A histidine on one of the target's helices sits in the middle of this binding site, between a positively charged patch and a greasier one. The target is a trafficking protein particle complex subunit, and the binder is an 81-residue minibinder that meets it with two helices and the loop between them.

Target sequence: MAVCIAVIAKENYPLYIKSIPTENELKFHYTVHTSLDVVDEKISAMGKALVDQRELYLGLLYPTEDYKVYGYVTNSKVKFVMVVDSSNTALRDNEIRSMFRKLHNSYTDVMCNPFYNPGDQIQSRAFDNTVTSMMVQVC

Starting binder: SKKEIIKYLKRFLKRRKEFSEDMLSELKEVIDIAEDDKKNNDDPFLSEEELKAKKKEYKFGKILFKIVITISKILIKILEA

Modelled complex:
């Protein structure tokens, strides 16, 4: 299962971050923050290939002993980061890609809310429920 | 002051325009990915009903964006007079 999901603004600050279990929240904030340099490197390296292939999924950004960190970037340069326990060997690349696509769709629902102020934290209960369902469903 | 209100409204309009352009781009992107999955018989991440709803959101989003921009410009012109 995914242990952390984050949505990161174009300006590289978090719009949303959720971790399970919650006592590790500070650790995962750090992990997500450090992953942004790798995300920016991948975006630069991939360049026009992302647009031409409609491939927003960055793949595995880096593994650690305990976790694997995956990335995804949208046309407007919002980034999604997913942290997965390294012991989860059943989670395939295609499944992670699909999870990111569902997260992207849910993010567009947040954007379409006329009361959502651009740049604000995501406080949508529907979005939070979708993220929670994704995090447990992976198993 | 009137001048400060006009400055605030112009900044709001610029920021809202940029966000709305991003929103429409994101909606288009999700729709395009879902359409490619359907065309290639891949496992869809959206149901048929969800995709139809997303397309409606895109269509009405363009209309709403134009209305908001037009109203904002008219308000600025009224205040500048």
């Amino acid at each position: 299962m995914a242990v952390c999901i984050a949505v990161i603004a174009k300006e590289n600050y978090p719009l949303y971050i959720k971790s399970i279990p919650t006592e590790n929240e500070l650790k995962f904030h750090y992990t997500v923050h450090t992953s942004l340099d790798v995300v920016d490197e991948k975006i630069s390296a991939m360049g026009k290939a992302l647009v031409d292939q409609r491939e927003l999924y960055l793949g595995l950004l880096y593994p650690t002993e305990d976790y694997k960190v995956y990335g995804y970037v949208t046309n407007s340069k919002v980034k999604f980061v997913m942290v997965v326990d390294s012991s989860n060997t059943a989670l395939r690349d295609n499944e992670i890609r699909s999870m990111f696509r569902k997260l992207h769709n849910s993010y567009t629902d947040v954007m379409c809310n006329p009361f959502y102020n651009p740049g604000d934290q995501i406080q949508s209960r529907a979005f939070d429920n979708t993220v929670t369902s994704m995090m447990v469903q992976v198993c | 002051s009137k001048k400060e209100i006009i400055k605030y409204l112009k900044r709001f309009l610029k920021r809202r325009k940029e966000f709305s352009e991003d929103m429409l781009s994101e909606l288009k992107e999700v729709i395009d990915i879902a359409e490619d999955d359907k065309k290639n018989n891949d496992d869809p991440f959206l149901s048929e009903e969800e995709l139809k709803a997303k397309k409606k959101e895109y269509k009405f989003g363009k209309i709403l964006f134009k209305i908001v921009i037009t109203i904002s410009k008219i308000l600025i012109k009224i205040l500048e007079a």

All structures and binding effects here are model predictions, and experiments might show otherwise. Each variant makes one swap in the template, meaning the best binder so far.

## Phe19→Met

Q: Phe19, on the binder's first helix, rests against the target's Met111, Tyr116 and Pro118. What happens with methionine?

A: Predicted affinity is lower. Met19 keeps only Pro118, and new contacts between the binder's second helix and the target's Pro114 do not compensate. A flat ring probably fills this patch better than a flexible chain.

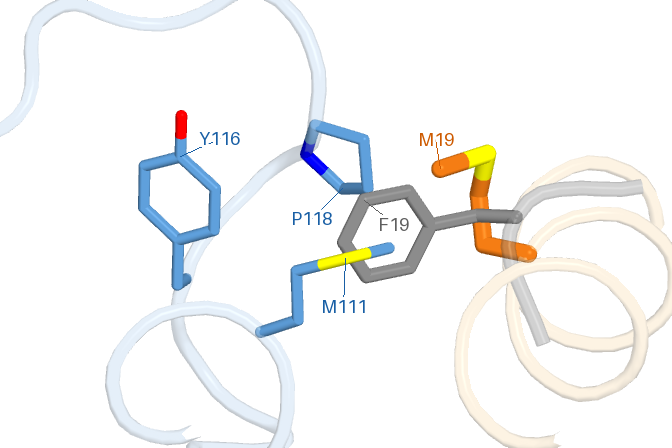
Phe19→Met, with the old side chain in gray, the new one in orange and the target's Met111, Tyr116 and Pro118 in blue. Throughout, dashed lines are the polar contacts of just the one model drawn; the text follows the consensus of the predictions, so the two can differ.

## Glu26→Ser

Q: The binder's Glu26, on the first helix, hydrogen-bonds to the target's Thr74, Ser76 and His104. How does the much shorter serine fare?

A: The prediction is about level, so the template keeps glutamate. Ser26 holds only the bond to His104. Perhaps the lost bonds are offset by no longer having to partly bury a charge.

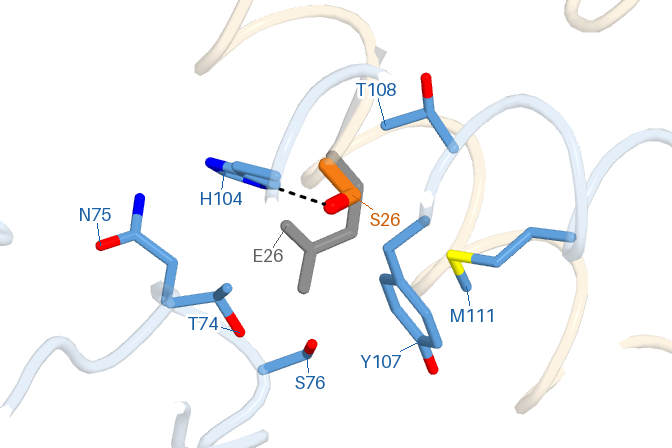
Glu26→Ser near the target's Thr74, Ser76 and His104.

## Glu29→Gln

Q: One turn along, the binder's Glu29 hydrogen-bonds to the target's Asn75 and touches Leu56 and His104. What does a neutral amide do here?

A: It comes out ahead in the prediction, and Gln29 enters the template. It keeps the bonds to Asn75 and adds one to the backbone of the target's Arg54. Unlike a carboxylate, an amide can donate hydrogen bonds as well as accept them, which likely suits exposed backbone.

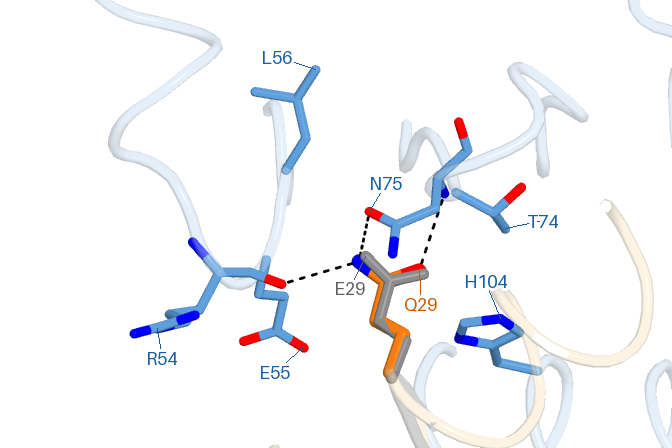
Glu29→Gln among the target's Arg54, Leu56, Asn75 and His104.

## Gly61→Gln

Q: Gly61, on the binder's second helix, has no lasting contact with the target. What follows when it becomes glutamine?

A: The modelled interaction gets stronger, and the template now carries Glu29→Gln/Gly61→Gln. Gln61 lies against the target's Cys112. Elsewhere, the binder's Arg16 bonds to the target's Asn117 and the binder's Asp36 pairs with the target's Arg101, while some first-helix packing is lost. Both the added reach and glutamine's greater preference for helices may contribute.

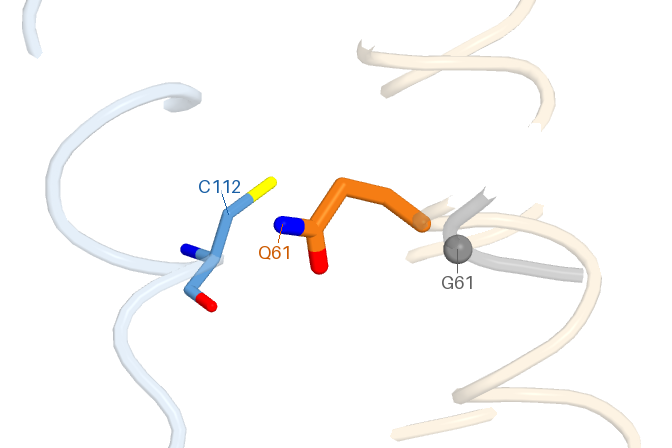
Gly61→Gln beside the target's Cys112.

## Leu27→Val

Q: Leu27, on the binder's first helix, now only grazes the target's Thr108 and Cys112. What is the effect of the smaller valine?

A: The predicted effect is negative. Val27 settles against Thr108, but the binder's Val30 loses its own contact there. Valine branches close to the backbone and may support this stretch of helix less well.

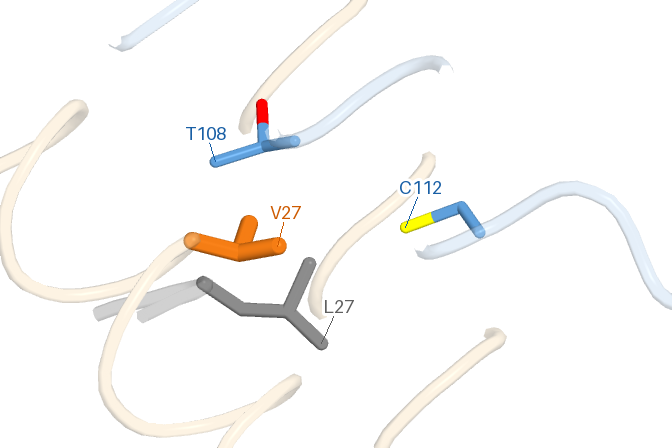
Leu27→Val with the target's Thr108 and Cys112.

## Ile33→Leu

Q: The binder's Ile33, on the first helix, lies against the target's Glu55 and Arg101. How does its isomer leucine compare?

A: This variant comes out behind in the prediction. Leu33 touches the same partners, so its own contacts do not explain the result. A shifted fit is possible, since the binder's distant Asp22 loses a salt bridge to the target's Lys10.

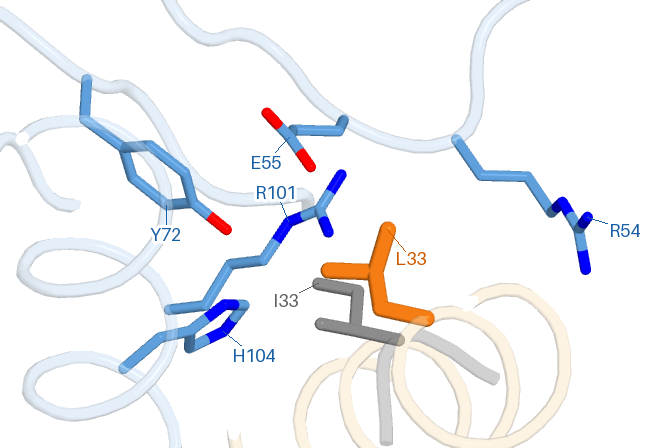
Ile33→Leu near the target's Glu55 and Arg101.

## Phe19→His

Q: The binder's Phe19 still covers the target's Met111, Tyr116 and Pro118. What if histidine takes its place?

A: Predicted affinity hardly moves, and phenylalanine stays. His19 keeps those partners and adds a hydrogen bond to the backbone of Met111. Taken with the methionine variant, this suggests that a flat ring matters more than greasiness alone.

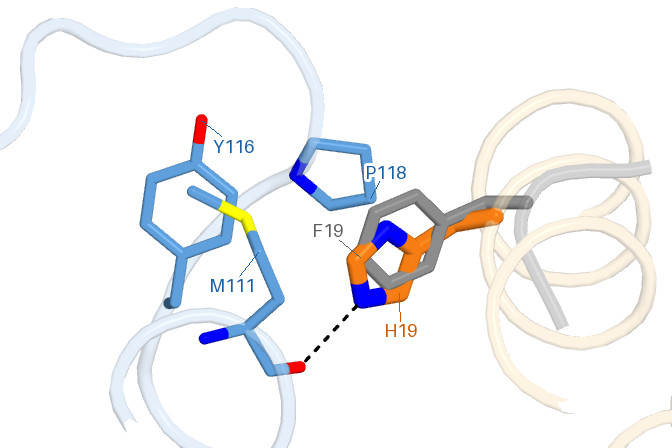
Phe19→His with the target's Met111, Tyr116 and Pro118.

## Lys54→Ser

Q: From the binder's second helix, Lys54 hydrogen-bonds to the target's Asn105 and forms a salt bridge with Asp109. What does serine change?

A: The modelled interaction gets weaker. Ser54 scarcely reaches Asn105, and the salt bridge is gone. Serine gives up both length and charge, so either could be responsible.

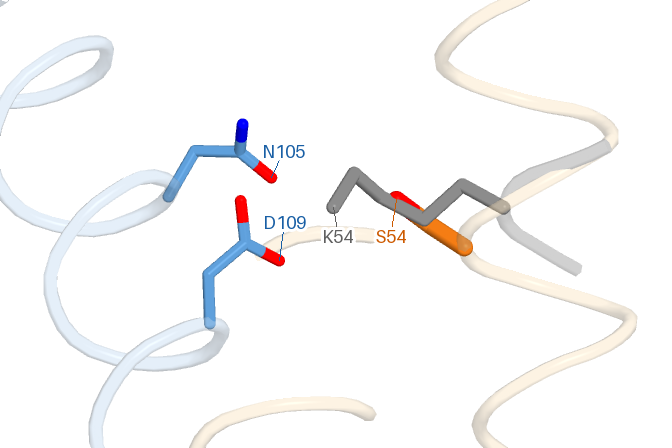
Lys54→Ser opposite the target's Asn105 and Asp109.

## Arg15→Ala

Q: Arg15, on the binder's first helix, brushes the target's Pro118. What comes of trimming it to alanine?

A: The prediction is essentially unchanged, and so the template stands. Ala15 makes no persistent target contact, which suggests that the arginine adds little at this edge of the site.

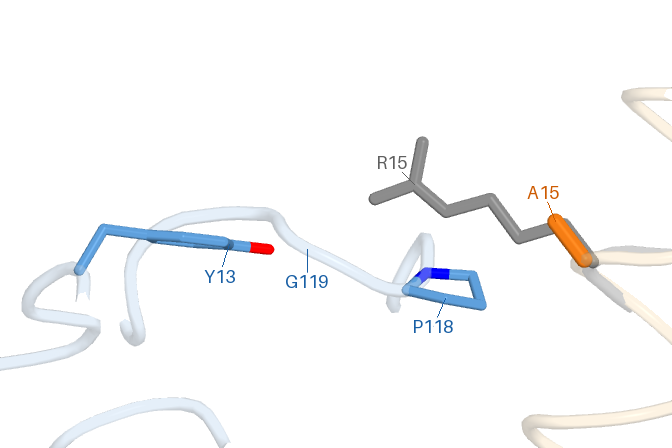
Arg15→Ala near the target's Tyr13, Pro118 and Gly119.

## Glu26→His

Q: The binder's Glu26 bonds to the target's Thr74, Ser76 and His104, including the backbone of Ser76. How does histidine do in this polar spot?

A: Predicted affinity is far lower. His26 bonds to the target's Ser76, His104 and Thr108 and presses against Tyr107, but loses the bonds to Thr74 and the Ser76 backbone. Since little serine is tolerated, the likelier problem is a rigid ring crowding the site.

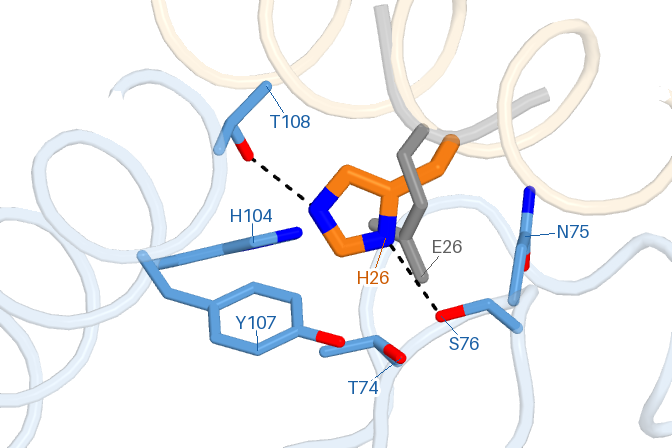
Glu26→His among the target's Thr74, Ser76, His104, Tyr107 and Thr108.

## Gln29→Leu

Q: The binder's Gln29 hydrogen-bonds to the target's Asn75 and the backbone of Arg54. What happens with leucine, similar in size but nonpolar?

A: Leucine comes out behind in the prediction. It touches the target's Arg54, Leu56 and Asn75, but its side chain cannot hydrogen-bond. These loops appear to prefer a polar partner.

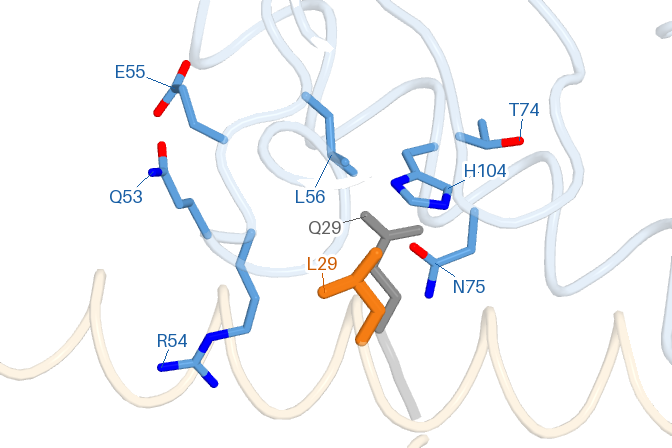
Gln29→Leu beside the target's Arg54, Leu56 and Asn75.

## Asp36→Ser

Q: Late in the binder's first helix, Asp36 forms a salt bridge with the target's Arg101. Does a swap to serine matter?

A: The predicted effect is about neutral, and aspartate remains. Ser36 instead touches and hydrogen-bonds to the target's Arg54, so one polar contact may be standing in for another.

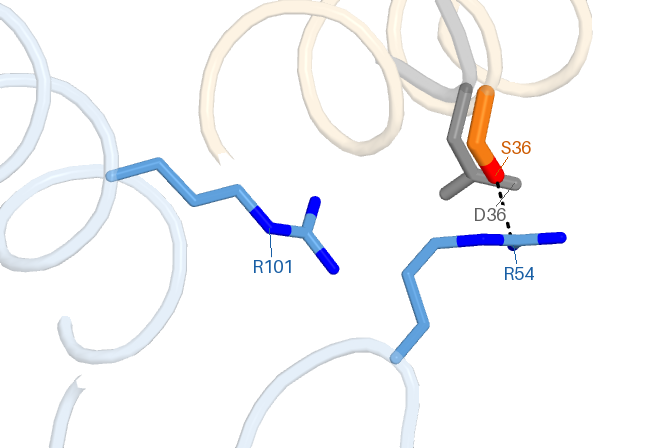
Asp36→Ser with the target's Arg54 and Arg101.

## Arg15→Lys

Q: The binder's Arg15 has only a glancing contact with the target's Pro118. What about lysine, which keeps the charge?

A: The two are roughly tied in the prediction, so the swap is not kept. Lys15 rests on Pro118 and bonds to its backbone. A bond at such a peripheral spot probably gains little over one to water.

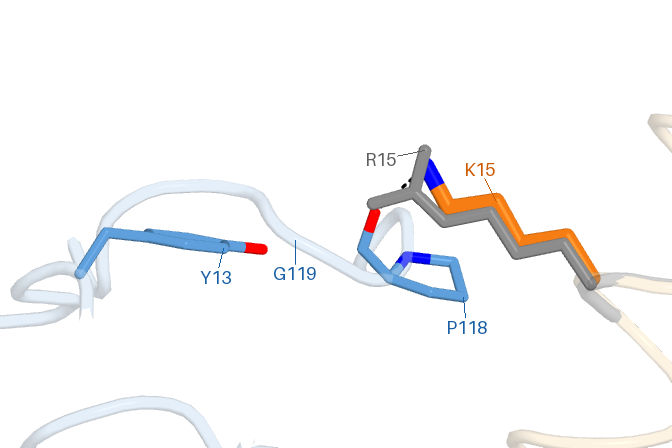
Arg15→Lys near the target's Tyr13, Pro118 and Gly119.

## Val30→His

Q: Val30, on the binder's first helix, nestles against the target's His104, Asn105 and Thr108. How does histidine fare among these polar neighbours?

A: The modelled interaction gets much weaker. His30 hydrogen-bonds to each of them, yet the binder's Ser25 and Gln29 both lose bonds to the target's Asn75. The larger side chain may push the helix out of position, costing more than its own bonds return.

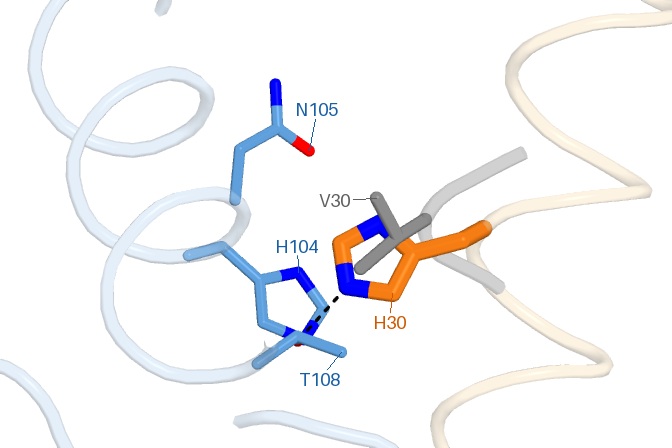
Val30→His against the target's His104, Asn105 and Thr108.

## Glu26→Gln

Q: The binder's Glu26 offers a carboxylate to the target's Thr74, Ser76 and His104. What does the matching amide do?

A: Its predicted effect is negative. Gln26 bonds to the target's Thr74, Ser76 and Thr108, but no longer to His104 or the Ser76 backbone. A long side chain here seems to need glutamate's particular bonding pattern, whereas serine may be small enough to avoid a mismatch.

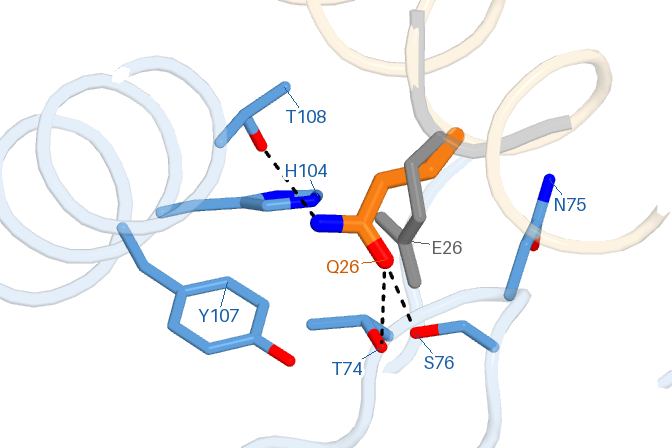
Glu26→Gln among the target's Thr74, Ser76, His104 and Thr108.

## Asn41→Glu

Q: In the binder's loop, Asn41 just skims the target's Ser98. What does glutamate's negative charge bring?

A: Predicted affinity stays about the same, and asparagine is retained. Glu41 only brushes the target's Asn94, so this position is probably too far out to matter much.

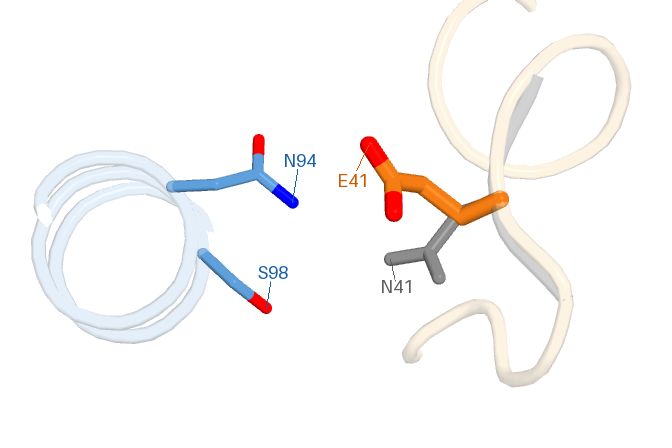
Asn41→Glu near the target's Asn94 and Ser98.

## Lys54→Met

Q: The binder's Lys54 reaches the target's Asn105 and Asp109. What happens with methionine, which is nearly as long but uncharged?

A: Predicted affinity is lower. Met54 makes only faint contact with the target's Asn105 and Thr108. With both a short polar and a long nonpolar replacement behind, lysine's charged tip looks like the important part.

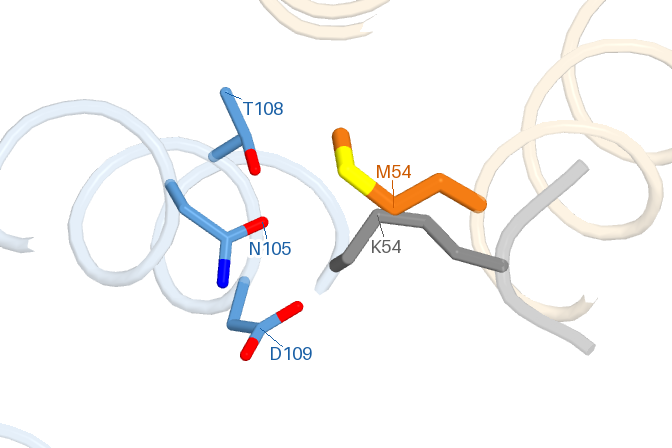
Lys54→Met opposite the target's Asn105, Thr108 and Asp109.

## Phe45→His

Q: Phe45, in the binder's loop, leans on the target's Arg101, Lys102 and Asn105. How does histidine's smaller, more polar ring compare?

A: The modelled interaction holds about steady, and the template keeps phenylalanine. His45 still lies on Arg101 and Lys102, suggesting that either ring can cover these long side chains.

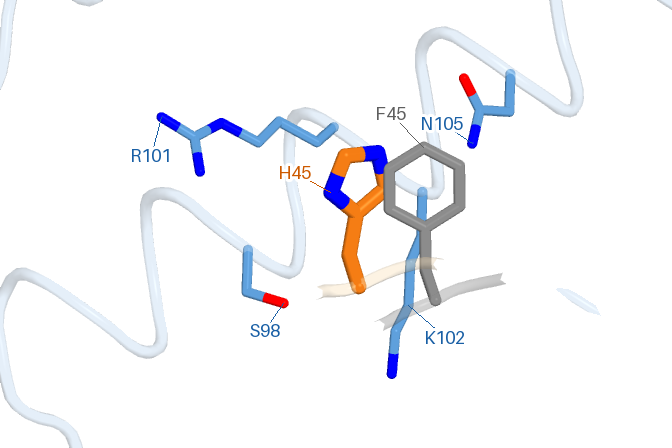
Phe45→His with the target's Arg101, Lys102 and Asn105.

## Val30→Tyr

Q: The binder's Val30 contacts the target's His104, Asn105 and Thr108. What does tyrosine do there?

A: The variant comes out behind in the prediction. Tyr30 keeps His104 and Asn105 but loses Thr108, and the binder's Tyr58 loses a bond to the target's Asp109. A ring again seems too bulky, though size alone cannot explain why histidine costs more.

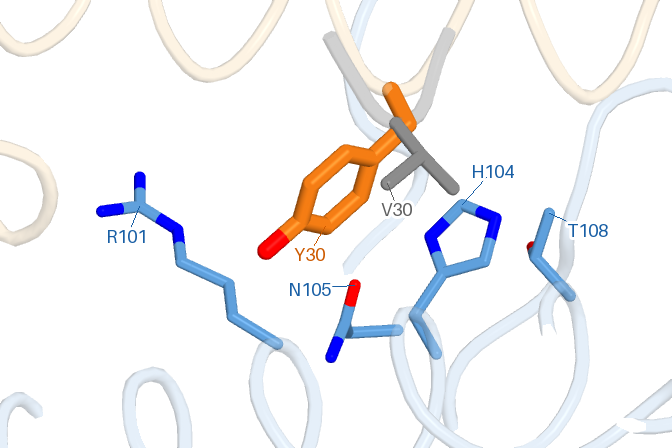
Val30→Tyr beside the target's His104, Asn105 and Thr108.

## What this target wants

The best design overall is Glu29→Gln/Gly61→Gln, which comes out far ahead of the start in the prediction and has a confidently modelled interface.

Final binder: SKKEIIKYLKRFLKRRKEFSEDMLSELKQVIDIAEDDKKNNDDPFLSEEELKAKKKEYKFQKILFKIVITISKILIKILEA

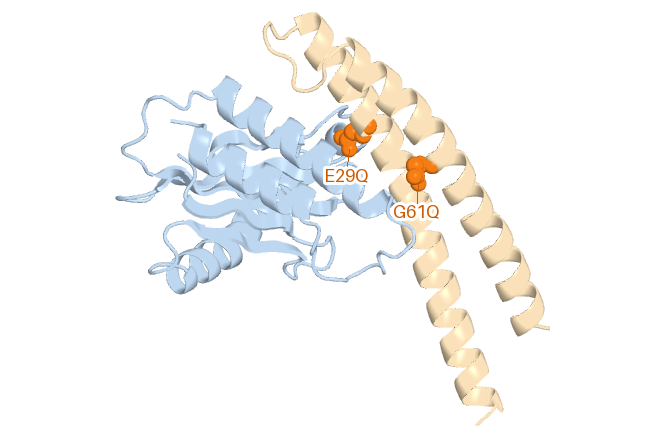
The final complex, with the target in pale blue, the binder in pale orange and the binder's changed side chains, Gln29 and Gln61, as orange spheres.

At the centre, the predictions favor a binder helix fitted closely around the target's His104. Binder position 29 does best with an amide that bonds to the target's Arg54 and Asn75 backbones, and position 30 with compact valine. Position 26 takes glutamate, though serine ties with it in the starting design. Nearby, the binder's Leu27 and Ile33 are preferred to the close relatives tried.

Around that centre, the predictions favor a flat ring at binder position 19 for the target's Met111, Tyr116 and Pro118, a long positive side chain at 54 for the target's Asp109, and glutamine over glycine at 61 beside the target's Cys112. Binder positions 15, 36, 41 and 45 tolerate the swaps tried. The changes that the predictions advise against are rings at 26 or 30, an amide at 26, a nonpolar side chain at 29, and loss of the ring at 19 or the charge at 54, even when new contacts appear in exchange.